How does a nanobody grip a site built from greasy side chains and exposed backbone? On the iron-binding protein IscA from Lentzea, a helix lies beside several strands, offering nonpolar surfaces to cover and polar groups that need partners. All structures and outcomes here are computed predictions, and none comes from an assay.

Target: MLDVSQRASQAINTIASAACRSEQGGLRISLTRKPAEGAGFALVVADEPVDGDQVVAGTAGSRVFLDHVAARCLSEQVLDVQGDDRGKFHFAVHRKS

Starting binder: QVQLQESGGGLEQPGGSLRLSCATSGVTSSLKIIGWYRQAPGKQRELVATFTSGGRTKYADFVEGRFTISRDNAKNTVYLQMNGLRPEDTAVYYCHALLFNGASWEIEHYWGQGTQVTVSS

Folding the sequences together gives this model.
């Protein structure tokens, strides 16, 4: 099961609390493709999970929804936030220790 | 290039009113959360109010119905109407934008230079 770091949980809560219509909202991870690149995952703000999603809880009530491909591919990963101190950050995944 | 410019701060008496403005430029169609934070001397910066692209608003508990966030899309400007001002509202008020791109997984934070609000005791 994907782990969600404290930094990622805080970012998700900030984004979801401002963008979602529901207190049950969160960040959805699902398979996507770019025309010139290989397959990847997109992050989308969602008010609720789609039927069949895995629901993962972070800290402070943060929620992540994974489609079945993301749930399998990211099961041994940690969702984190990385970046520089110029105000640019990004979500990232890394292996569990 | 995203730029945020605050105006409308000043000196006011308790119970008075001020309207802060945040002019925004360089913001496109990505998810954006625009709002106001404040920082009093010796304190951490704290959320006051936010306005999403979906039209929702959120306020800190200490606002207690006294402040109202709004926007004028034609002018790309977000406002904070501050009524019932109290000495404890004295702080530098900052406009803040959070931009999130789910395709690139990027989060960007932008801050204005701040505008001083002083409420005399």

Numbering is sequential along each chain, with no antibody scheme. Each candidate is built on the baseline, the best design so far.

## Candidate 1

Q: Binder I33, in CDR1, touches target helix residues I15 and A18. Say we engineer I33→V. Gain, loss or no real change in predicted binding?

A: Gain, and this becomes the baseline. The pose shifts, V33 meets target A18 and A19, and binder S53 hydrogen-bonds to the A19 backbone. A shorter side chain probably lets the helix settle closer.

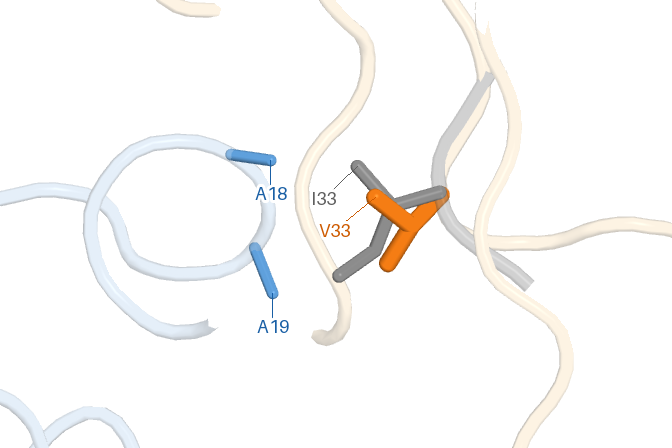
I33→V by target A18 and A19, with the old binder overlaid on the new pose (old side chain gray, new orange, target blue). Only one of the repeated predictions is pictured each time, with dashes for its possible hydrogen bonds; some don't hold up in repeat predictions, and the text doesn't count them.

## Candidate 2

Q: Binder I107, in CDR3, contacts target I15 and F89 and pairs backbones with F89. True or false: I107→L weakens predicted binding.

A: True, greatly. No reliable pose emerges. Leucine is equally greasy, so its different branching may be the problem.

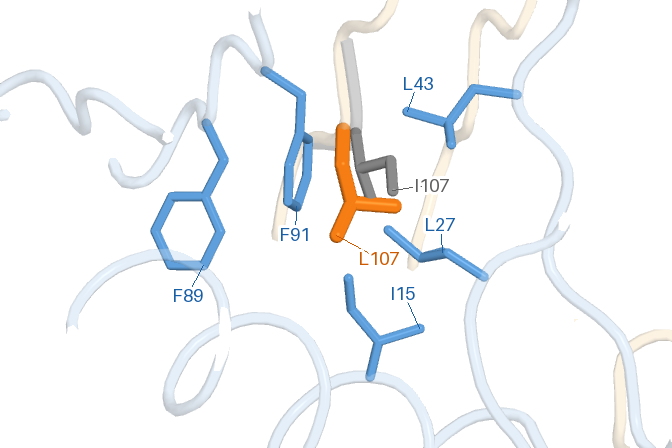
I107→L among target I15, F89 and F91.

## Candidate 3

Q: In CDR3, binder E106 salt-bridges target K88 and hydrogen-bonds to H90, while binder E108 rests against K88. Where should E106→F + E108→L rank in predicted binding?

A: Far below the baseline, with no dependable pose. Removing both acids beside a lysine is plausibly costly, but their effects cannot be separated.

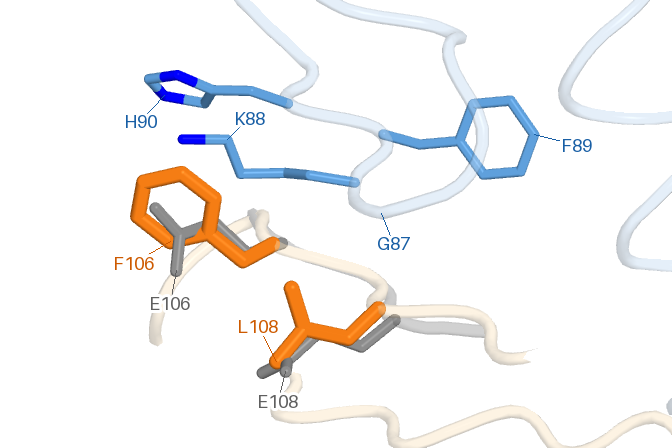
E106→F + E108→L near target K88 and H90.

## Candidate 4

Q: Binder T52, in CDR2, touches target A19 and C20; H109, in CDR3, touches target G87 and F89. What is the predicted outcome of T52→A + H109→N?

A: A reduction. N109 still meets both partners, but A52 makes no lasting contact and binder S53 loses its bonds to target A19. That suggests a loosened CDR2, though neither change is isolated.

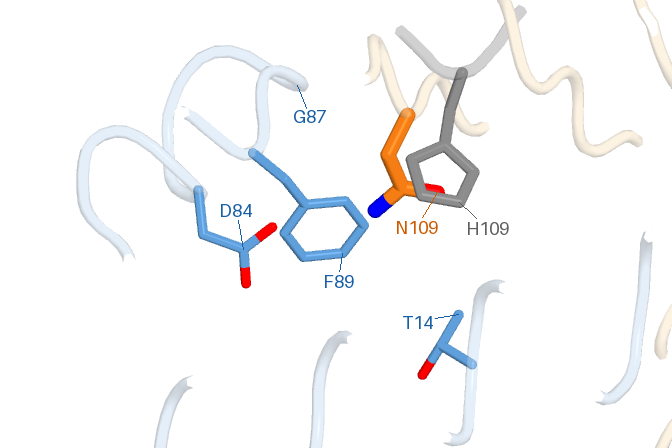
H109→N near target G87 and F89.

## Candidate 5

Q: Binder K58, in CDR2, hydrogen-bonds to the backbone of target S17 and C20; H96, in CDR3, only grazes target A18. Say we introduce K58→H + H96→F. Predicted gain, loss or no real change?

A: A large loss, with no trustworthy placement. Histidine may lack lysine's reach to the helix end, but the new phenylalanine could also be responsible.

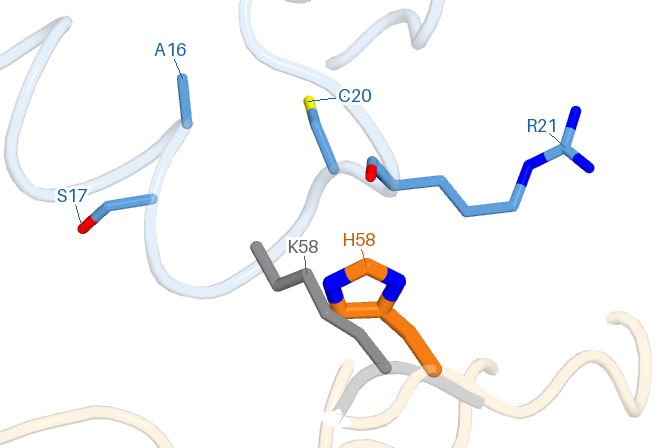
K58→H near target S17, C20 and R21.

## Candidate 6

Q: Binder T52 lies against target A19 and C20. True or false: T52→S weakens predicted binding.

A: True. The pose moves, and S52 hydrogen-bonds to the target A18 backbone, while binder S53 and K58 lose bonds to target A19 and C20, respectively. Threonine's methyl group probably helps seat CDR2.

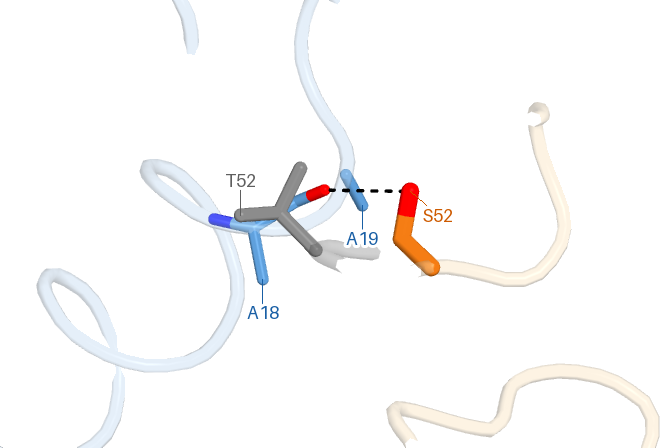
T52→S by target A18 and A19, with the old binder overlaid on the new pose.

## Candidate 7

Q: Binder G102, in CDR3, pairs backbones with target L43. How should G102→Q rank in predicted binding?

A: Far below the baseline, and its placement is uncertain. The loop may need glycine's backbone freedom or lack room for a side chain.

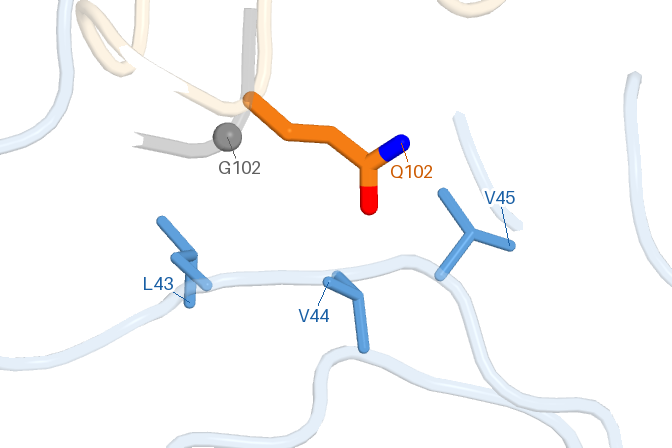
G102→Q beside target L43, V44 and V45.

## Candidate 8

Q: Binder S53, in CDR2, hydrogen-bonds to the target A19 backbone. What is the predicted outcome of S53→I?

A: A large improvement, and the baseline now carries V33 and I53. Isoleucine keeps the backbone-to-backbone bond and covers target A19, V45, A46 and D47. Burying this mostly nonpolar patch likely outweighs losing serine's hydroxyl.

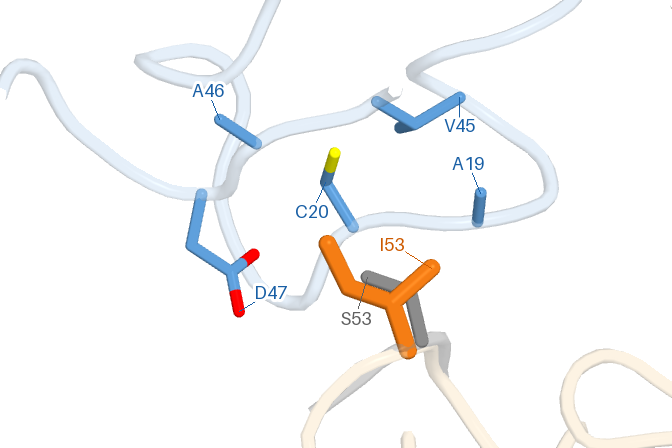
S53→I against target A19, V45, A46 and D47.

## Candidate 9

Q: Binder V33 touches target A19, and binder E106 engages target K88 and H90. Suppose we make V33→M + E106→Q. Predicted gain, loss or no real change?

A: A large loss, without a credible pose. Methionine may crowd the helix, and glutamine cannot form a salt bridge; either could explain it.

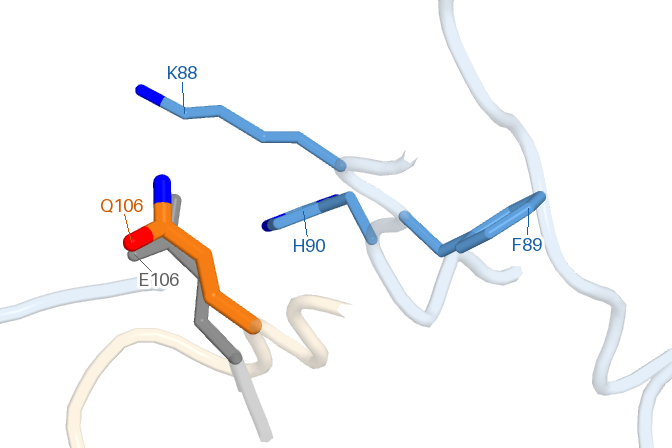
E106→Q near target K88 and H90.

## Candidate 10

Q: Binder I107 now touches target I15 and pairs backbones with F89. True or false: I107→V weakens predicted binding.

A: False; it barely shifts, and the baseline stays. V107 keeps both interactions and packs against target F89 and F91, while binder E106 loses its hydrogen bond to target H90. Valine branches like isoleucine, which may explain the tolerance.

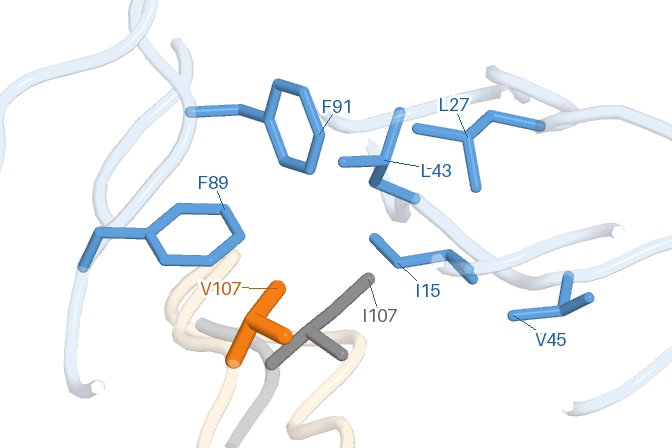
I107→V among target I15, F89 and F91.

## Candidate 11

Q: Binder G102 pairs with target L43. Binder W105, also in CDR3, fills a greasy pocket including target F41, L43, F91 and V93, and hydrogen-bonds to the F41 backbone. Where should G102→I + W105→F rank in predicted binding?

A: Far below the baseline, with no convincing pose. Phenylalanine lacks tryptophan's size and ring NH, but replacing the glycine was already damaging alone, so the tryptophan's share is unknown.

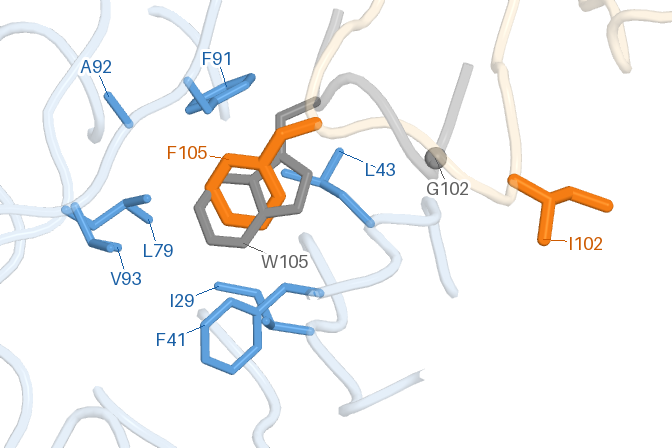
W105→F + G102→I near target F41, L43, F91 and V93.

## Candidate 12

Q: Binder A103, in CDR3, has no consistent target partner. What is the predicted outcome of A103→L?

A: No meaningful shift, so alanine stays. L103 touches target K34 and forms a backbone bond with E37. These peripheral contacts are probably too exposed to add much.

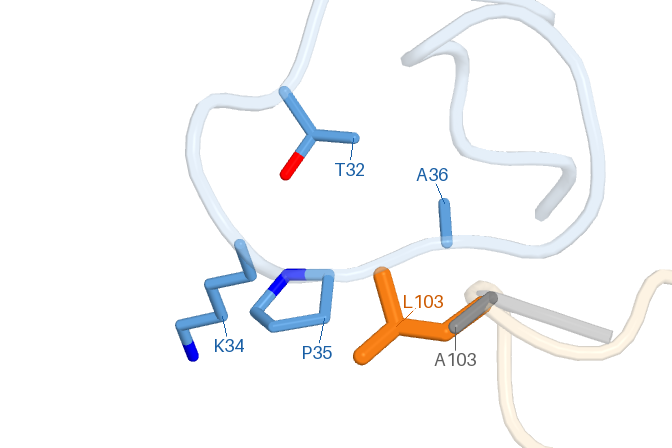
A103→L near target K34, P35 and A36.

## Candidate 13

Q: Binder V33 touches target A19; binder I107 contacts target I15 and F89. Say we engineer V33→A + I107→V. Predicted gain, loss or no real change?

A: Gain, and both join the baseline. A33 meets target A18 and A19, V107 packs against target I15, F89 and F91, and binder T50 gains a hydrogen bond to the A18 backbone. Since I107→V alone was neutral, the alanine probably drives this by giving the helix more room.

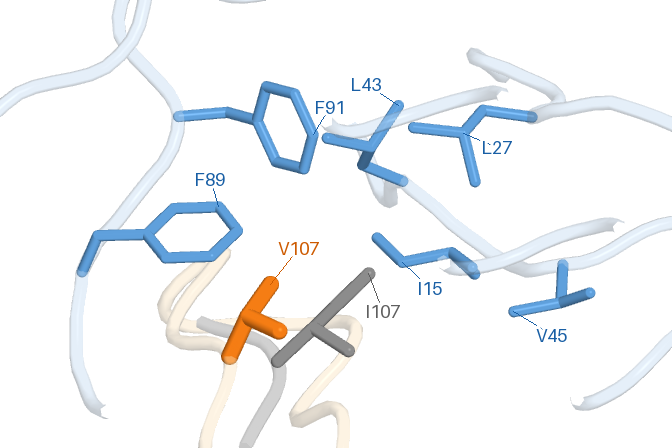
I107→V beside target I15, F89 and F91.

## Candidate 14

Q: Binder V107 sits against target I15, F89 and F91. True or false: V107→F weakens predicted binding.

A: False; it is about level, and valine stays. The ring additionally reaches target A11 and V81, but binder E108 loses its salt bridge to target K88, and binder H109 its bond to target G87. These effects may cancel.

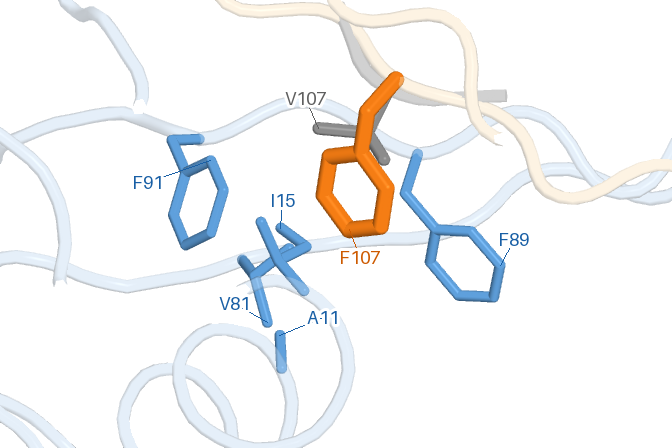
V107→F among target A11, I15, V81, F89 and F91.

## Candidate 15

Q: Binder F100, in CDR3, nestles among target I15, L27, L43, V45 and F91. How should F100→Y rank in predicted binding?

A: Far below the baseline. Y100 gains a hydrogen bond to the target L43 backbone but loses I15. Burying a hydroxyl in this greasy pocket likely costs more than the bond repays.

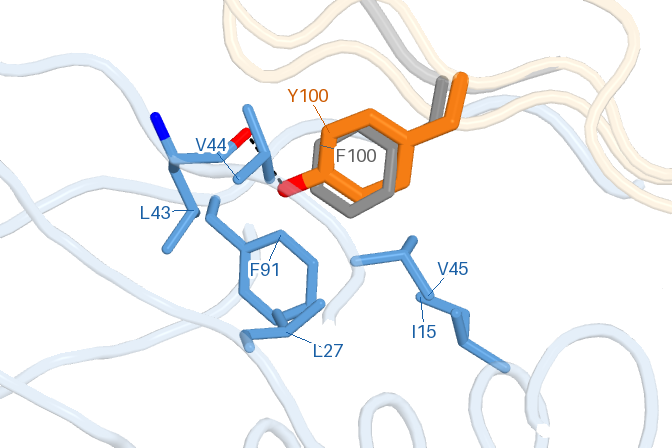
F100→Y among target I15, L27, L43, V45 and F91.

## Candidate 16

Q: Binder T52 touches target A19, C20 and R21; binder V107 touches target I15, F89 and F91. What is the predicted outcome of T52→A + V107→L?

A: A large reduction. A52 keeps only A19, and binder R56 and T57 let go of target R21. L107 retains valine's partners, so its contacts reveal no fault. Both substitutions appeared in weaker candidates earlier, and either may contribute.

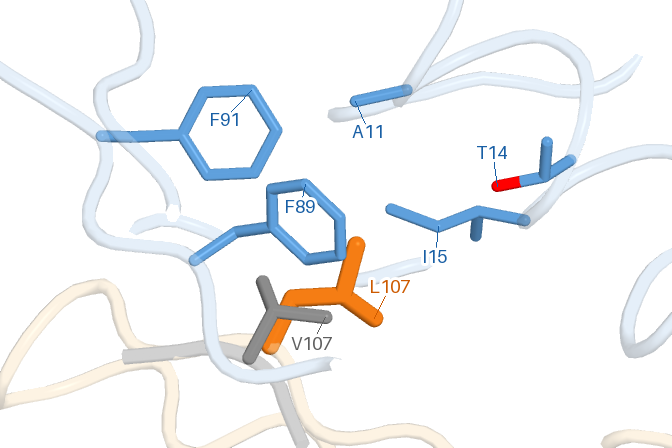
V107→L near target I15, F89 and F91.

## What this target wants

The best design is candidate 13, carrying I33→A + S53→I + I107→V relative to the start. Its predicted binding is far better, and its modelled interface is confident.

Final binder: QVQLQESGGGLEQPGGSLRLSCATSGVTSSLKAIGWYRQAPGKQRELVATFTIGGRTKYADFVEGRFTISRDNAKNTVYLQMNGLRPEDTAVYYCHALLFNGASWEVEHYWGQGTQVTVSS

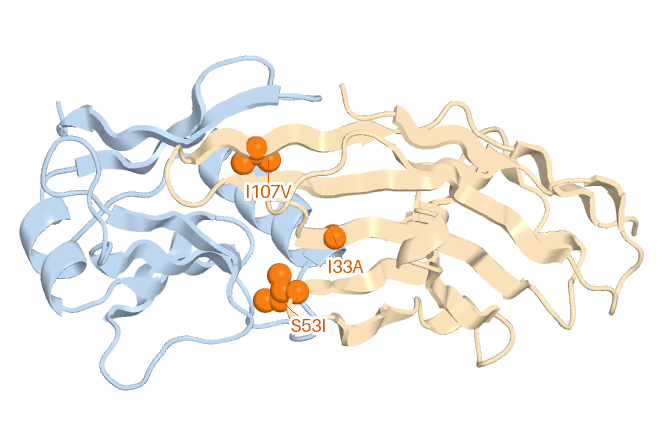
The final complex, with the target pale blue, the binder pale orange and the changed side chains as orange spheres.

Along the target helix, the predictions favor a small binder residue at 33, threonine at 52, and a nonpolar isoleucine at 53 reaching toward target V45. Binder K58 bonds to the helix end and is worth keeping, though it was never changed alone.

Along the strands, they favor CDR3 backbone pairing with target L43, G87, F89 and F91, with glycine at binder 102 and phenylalanine at 100. Binder W105 and the acids E106 and E108 near target K88 also look useful, on evidence from combined changes only. Binder 107 accepts isoleucine, valine or phenylalanine, while extra bulk at 103 adds little.

The predictions argue against a hydroxyl on the ring at binder 100, a bulky side chain at 102, trimming 52, and leucine at 107, where shape seems to matter more than size.